User: The target is fatty acid-binding protein from Acariformes: MVQFEGKYQLESSENFDEFLKELGVGFILRNLAKTTKPTIEVVKDGDYWVIKTHTSLKTTEIRFKIDEEFDESRMDGKTVKTVVVMDGDNTMVQTQKGDKEVKIIREFSETHLKTTCIVGEITSVRVYKRSV

The starting nanobody, numbered sequentially, is: QVQLQESGGGLVQPGGSLRLSCAASGSTISGNKVGWYRQAPGKQREPVAISVDEGETDYAEPVKGRFTISRDNAQNKVYLQMNSLKPEDTAVYYCWLLLPKSGRFSWGQGTQVTVSS

Computed backbone of the complex, before any changes:
Amino acid sequence: MVQFEGKYQLESSENFDEFLKELGVGFILRNLAKTTKPTIEVVKDGDYWVIKTHTSLKTTEIRFKIDEEFDESRMDGKTVKTVVVMDGDNTMVQTQKGDKEVKIIREFSETHLKTTCIVGEITSVRVYKRSV
Amino acid sequence: QVQLQESGGGLVQPGGSLRLSCAASGSTISGNKVGWYRQAPGKQREPVAISVDEGETDYAEPVKGRFTISRDNAQNKVYLQMNSLKPEDTAVYYCWLLLPKSGRFSWGQGTQVTVSS
Repeated sequence: MVQFEGKYQLESSENFDEFLKELGVGFILRNLAKTTKPTIEVVKDGDYWVIKTHTSLKTTEIRFKIDEEFDESRMDGKTVKTVVVMDGDNTMVQTQKGDKEVKIIREFSETHLKTTCIVGEITSVRVYKRSV
Repeated sequence: QVQLQESGGGLVQPGGSLRLSCAASGSTISGNKVGWYRQAPGKQREPVAISVDEGETDYAEPVKGRFTISRDNAQNKVYLQMNSLKPEDTAVYYCWLLLPKSGRFSWGQGTQVTVSS
């Protein structure tokens, strides 16, 4: 059984600039994103999952129950309906239902968290290493 | 620790100009990304300008053509020349530094710019 809870440090990032550009994120913020090295913290709190993203700029989080729609606040200032579902034993699939559908697929292993971000034809893969 | 100190803010009439200055210590600005953010009363911070290196700059749409970011690596300073100022430019302006290797982001204390109509 894969443990989801933990802390994860960014190890690699592919095509994230194109993903952000497709979402309409401006040059300044995209340039800052290229340089920042986020960490992710995953915690289970009762029936809720909490996923926190820590950067030197700020800490953001989502709090949700599997299979239950919730309101997610995005960087663009909009609130979108979001649902997270399980896919097999080790994968969470987050779907943001905005003007463009965004999928964020999180695959957990004993050593890594692989995050695949999809919007339209753009796919970005970010891999995080589990901290010791 | 990196410290950033802004100066040059003040009260100015619409159409006027101000030059903001930011002195960095604890790290060199050479080789690092620097820029400016602003926060108007009751609003979220928004980006204003970025200098990626000595030659690559960009600006937020509301200030393009009016504001110019520059740096002096020898004096370890960042500047923002603000021309043709409008009342909507009224905000606290923050200098920032981003260290590429560590990903650490440092802010200054801010300097108030007020453009009275």

Expert: All structures and binding outcomes here are computed, not measured.

User: Categorise the binder edits Leu99→Tyr + Gly103→Lys + Arg104→Leu. In CDR3, Gly103's backbone hydrogen-bonds to target Ser56, Arg104 grazes that serine, and Leu99 grazes target Thr35.

Expert: Predicted to be affinity-reducing, so the starting design remains the template. No reliable pose emerges. The loop may need glycine's flexibility, but no edit is isolated.

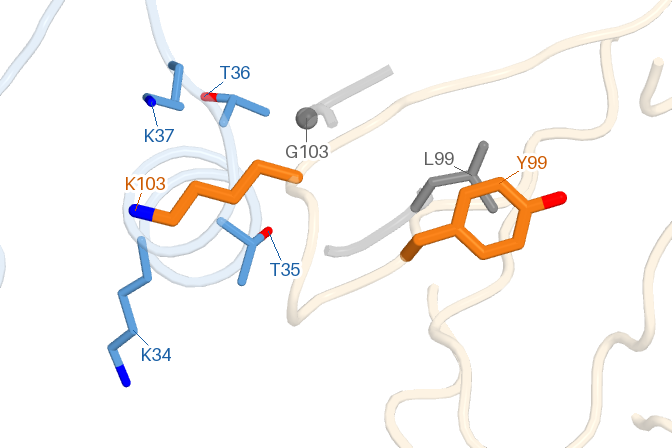
Gly103→Lys and Leu99→Tyr near target Lys34 to Lys37, with old side chains gray, new ones orange and target residues blue. Throughout, dashed lines are the polar contacts of just the one model drawn; a bond that most other predictions lack is treated as absent in the text.

User: What happens to binding with Val52→Ile? This CDR2 valine packs against target Phe27.

Expert: Predicted binding stays about level, and the template keeps valine. Isoleucine touches Phe27 and also target Asn31, so an extra methylene apparently fits without adding much.

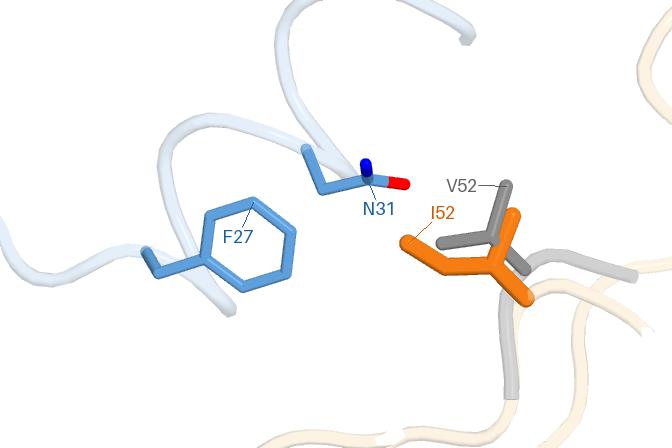
Val52→Ile beside target Phe27 and Asn31.

User: Is Val52→Tyr + Asp58→Phe + Gly103→Ser harmful or helpful? Val52 and Asp58 contact target Phe27, and Gly103 bonds to target Ser56.

Expert: Harmful, by prediction, with no dependable placement. Two new rings may crowd Phe27, or losing glycine may strain CDR3.

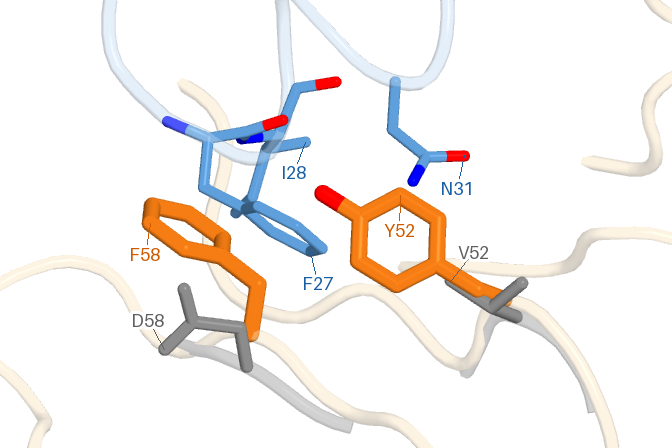
Val52→Tyr and Asp58→Phe overlaid on the template's pose, near target Phe27, Ile28 and Asn31.

User: Categorise Trp96→Asp. This CDR3 tryptophan rests against target Leu32.

Expert: Affinity-reducing in the model, which finds no convincing complex. A small, charged side chain is probably poor cover for a hydrophobic leucine.

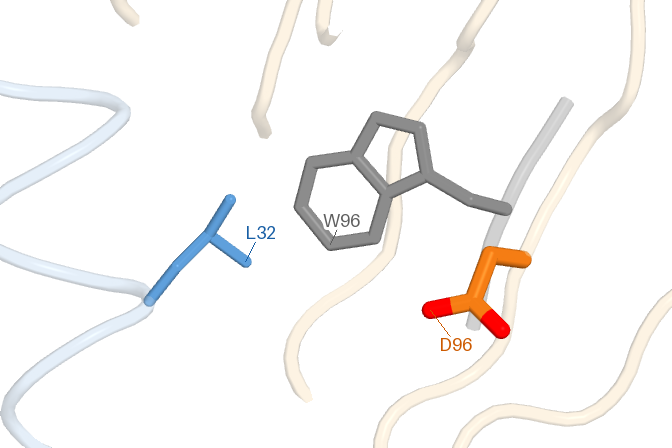
Trp96→Asp beside target Leu32.

User: What about Lys33→Leu + Asp58→Phe + Phe105→Trp? Lys33, in CDR1, hydrogen-bonds to target Asn31 and Thr35, and Asp58 touches target Phe27. Phe105, in CDR3, contacts target Leu32, Ser56 and Leu57.

Expert: Predicted binding deteriorates, and the pose is uncertain. Leucine cannot make lysine's side-chain hydrogen bonds, though either enlarged residue could also be responsible.

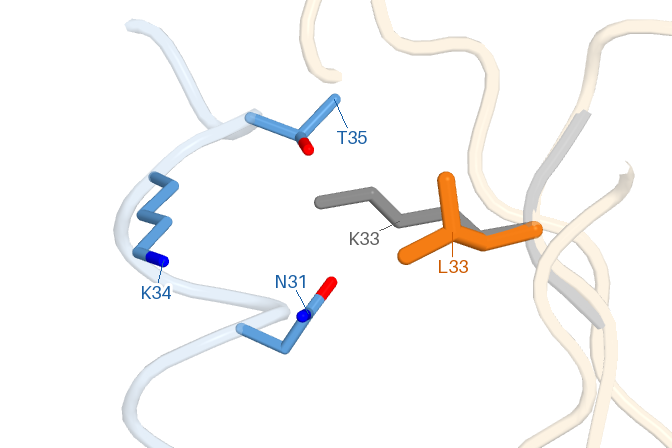
Lys33→Leu overlaid on the template's pose, near target Asn31, Lys34 and Thr35.

User: Does Trp96→Leu, at the contact with target Leu32, help or harm?

Expert: It is predicted to harm, leaving no trustworthy pose. Since both aspartate and leucine lose ground, hydrophobicity alone seems insufficient, and tryptophan's broad ring probably matters.

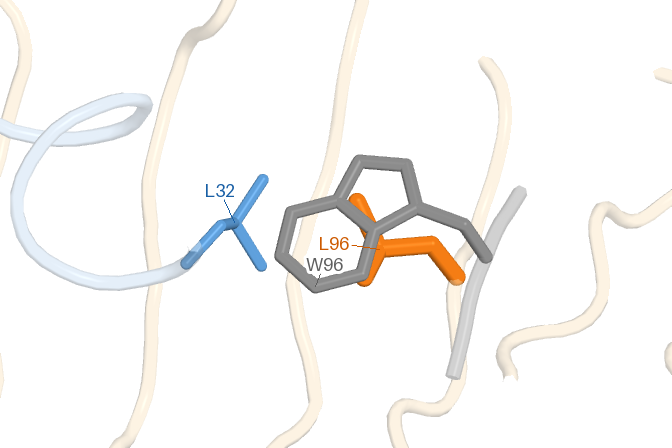
Trp96→Leu beside target Leu32.

User: Categorise Lys33→Asn, replacing the lysine that bonds to target Asn31 and Thr35.

Expert: Computed as affinity-reducing, without a settled binding mode. Asparagine can hydrogen-bond, but it may lack the necessary reach or positive charge.

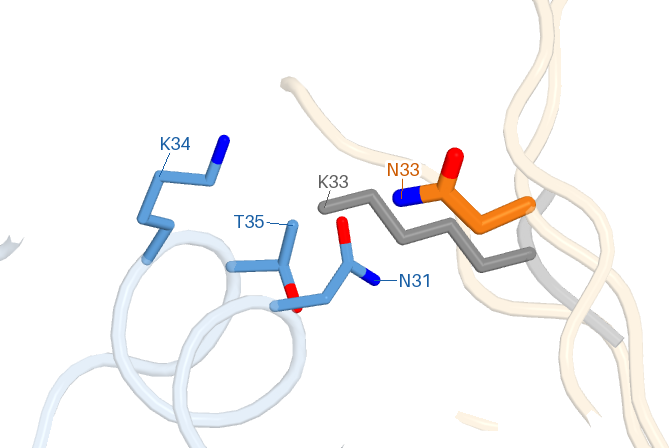
Lys33→Asn near target Asn31, Lys34 and Thr35.

User: What happens with Asp58→Trp? This CDR2 aspartate lies against target Phe27.

Expert: Binding is expected to deteriorate, and the nanobody is not placed reliably. Pairing aromatic rings sounds attractive, but there may be too little room, consistent with both designs carrying Phe58.

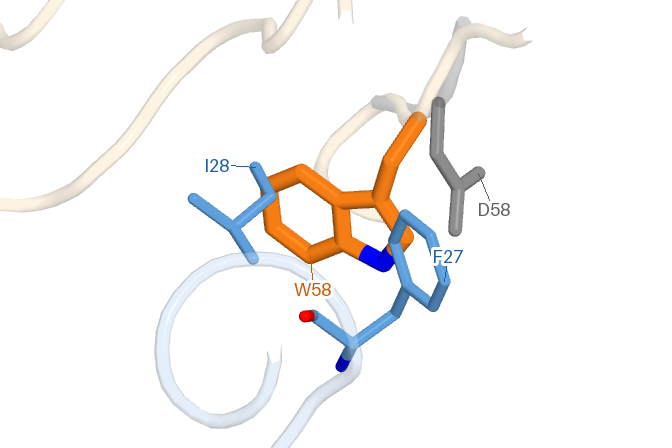
Asp58→Trp overlaid on the template's pose, near target Phe27 and Ile28.

User: Is Tyr59→Leu + Pro100→Gln + Phe105→Asn helpful or harmful? Tyr59, in CDR2, brushes target Ile28. Pro100, in CDR3, meets target Thr35, and Phe105 spans target Leu32, Ser56 and Leu57.

Expert: Harmful in the prediction, with no clear docking arrangement. Removing the ring that touches two target leucines is a plausible cause, though the other edits may contribute.

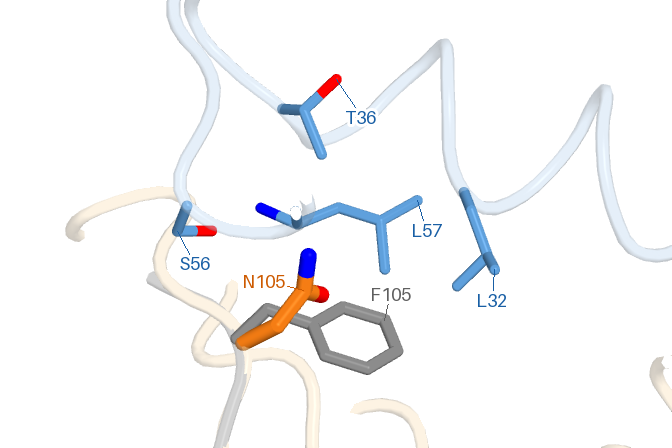
Phe105→Asn overlaid on the template's pose, near target Leu32, Thr36, Ser56 and Leu57.

User: Categorise Lys33→Arg + Thr57→Gly + Arg104→Glu. Lys33 bonds to target Asn31 and Thr35, binder Thr57 in CDR2 has no steady contact, and Arg104 skims target Ser56.

Expert: Predicted to be affinity-reducing, and no credible pose forms. Arginine keeps the charge but may fit poorly with its broader tip. A loosened CDR2 or the charge reversal could equally explain it.

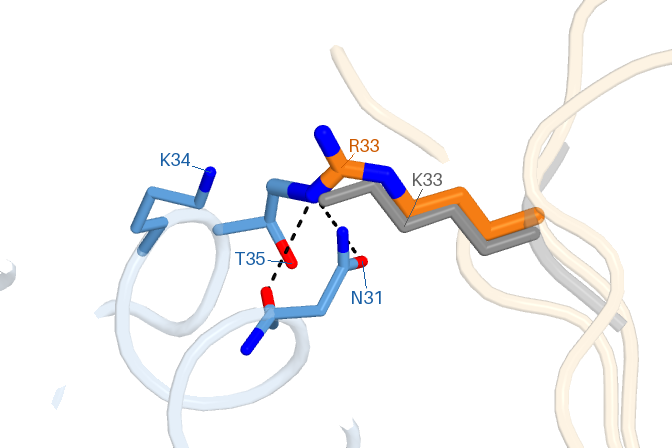
Lys33→Arg near target Asn31, Lys34 and Thr35.

User: How does binding respond to Pro100→Val + Ser102→Asp + Arg104→Lys? In CDR3, Pro100 contacts target Thr35, while Ser102 and Arg104 graze target Lys37 and Ser56, respectively.

Expert: Predicted binding improves greatly, and this design becomes the template. The new residues keep the same contacts, and binder Leu98 now also reaches target Thr36. Replacing proline may let the loop settle, and aspartate may complement Lys37's charge, but the credit cannot be divided.

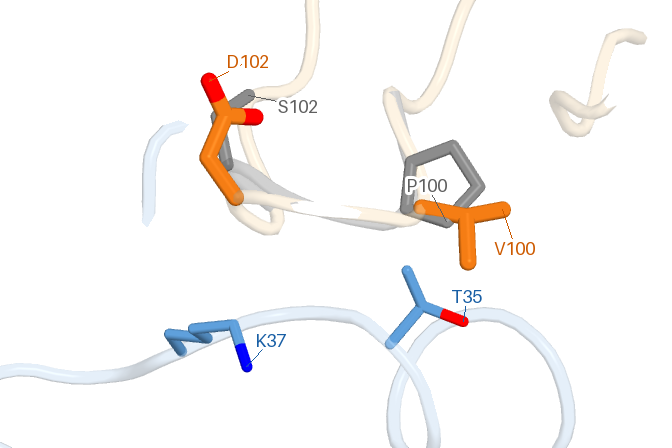
Pro100→Val and Ser102→Asp beside target Thr35 and Lys37.

User: Is Trp96→Lys + Lys101→Asp + Phe105→Val harmful or helpful? Both aromatics contact target Leu32, Phe105 also meets target Ser56 and Leu57, and Lys101 lightly touches target Lys37.

Expert: Predicted to be very harmful against the new template, with no reliable complex. Losing both rings probably strips much of the hydrophobic cover from Leu32.

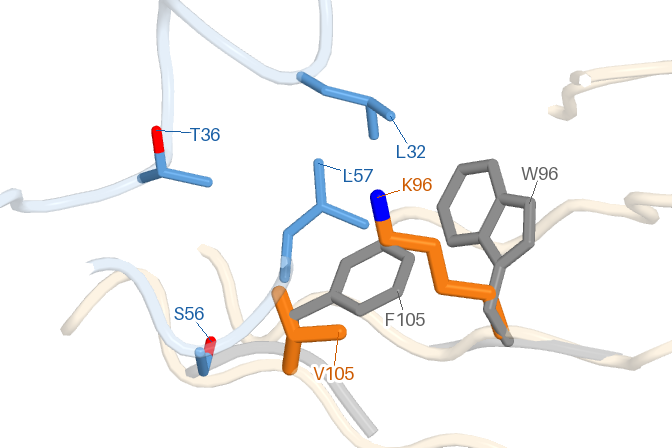
Phe105→Val and Trp96→Lys overlaid on the template's pose, near target Leu32, Thr36, Ser56 and Leu57.

User: Categorise Lys33→Arg + Val52→Ile + Phe105→Thr. The old residues contact the target at Asn31 and Thr35, at Phe27, and at Leu32, Ser56 and Leu57, respectively.

Expert: Strongly affinity-reducing by prediction, with the pose unresolved. Ile52 alone is roughly neutral in the starting design, so suspicion falls on Arg33, Thr105 or both.

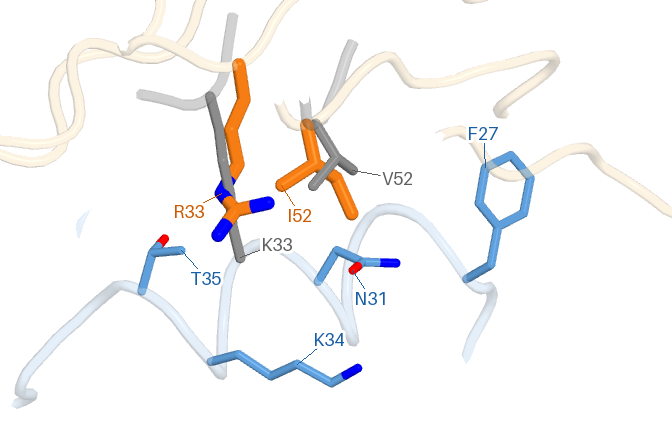
Lys33→Arg and Val52→Ile near target Phe27, Asn31, Lys34 and Thr35.

User: What happens with Tyr59→Phe, where the tyrosine just brushes target Ile28?

Expert: Predicted binding improves, and the edit joins the template. Phenylalanine still only skims Ile28, while binder framework residue Pro47 gains contact with target Leu29. Removing the hydroxyl may allow a subtle repositioning.

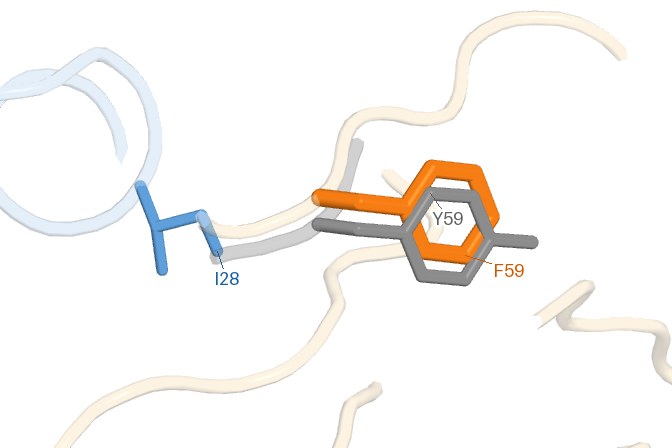
Tyr59→Phe beside target Ile28.

User: Does Val52→Thr + Phe59→Ser + Leu99→Arg help or harm? Val52 lies against target Phe27, while Phe59 and Leu99 graze target Ile28 and Thr35, respectively.

Expert: It helps, according to the model, and all three edits are kept. Their contacts are unchanged, and position 59 apparently needs no ring. Binder Lys33 now packs against Thr35 but loses its hydrogen bonds to that residue and to target Asn31's backbone. These contacts do not explain the gain.

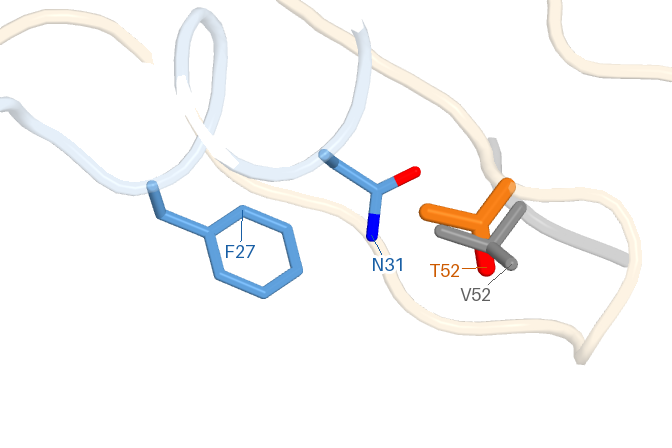
Val52→Thr near target Phe27 and Asn31.

User: Which design is best overall?

Expert: That last one, which is predicted to bind far better than the start, with a moderately certain interface: QVQLQESGGGLVQPGGSLRLSCAASGSTISGNKVGWYRQAPGKQREPVAISTDEGETDSAEPVKGRFTISRDNAQNKVYLQMNSLKPEDTAVYYCWLLRVKDGKFSWGQGTQVTVSS

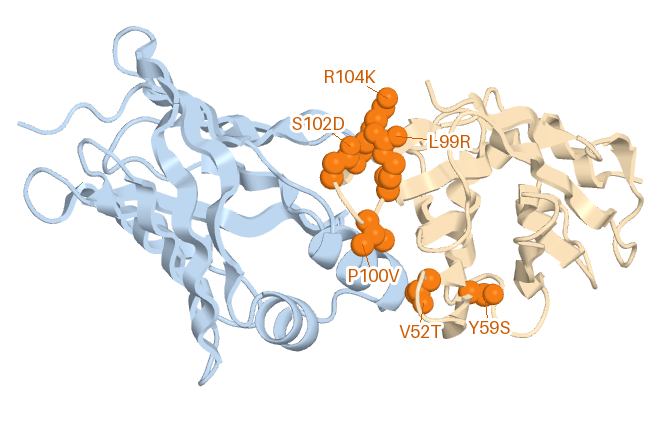
The final complex, with the target pale blue, the binder pale orange and side chains differing from the start as orange spheres.

User: What does this target want from a binder?

Expert: The predictions favor hydrophobic cover for the target's helical Phe27, Ile28, Leu29 and Leu32. Binder Pro47 and Ile50 meet the first three between them, while Trp96, Leu98 and Phe105 surround Leu32. Phe105 and Trp107 also contact target Leu57.

On the polar side, they favor binder Lys33 bonding to target Asn31, and the backbones of Gly103 and Phe105 bonding to target Ser56. Compact residues suit binder positions 52 and 58, beside Phe27.

The predicted gains come from edits around this core: Phe59 alone, Val100, Asp102 and Lys104 together, and Thr52, Ser59 and Arg99 together. The predictions argue against shrinking Trp96, shortening Lys33 or putting a bulky ring at 58. Replacing Gly103 or Phe105 also looks risky, though that evidence comes only from combined edits.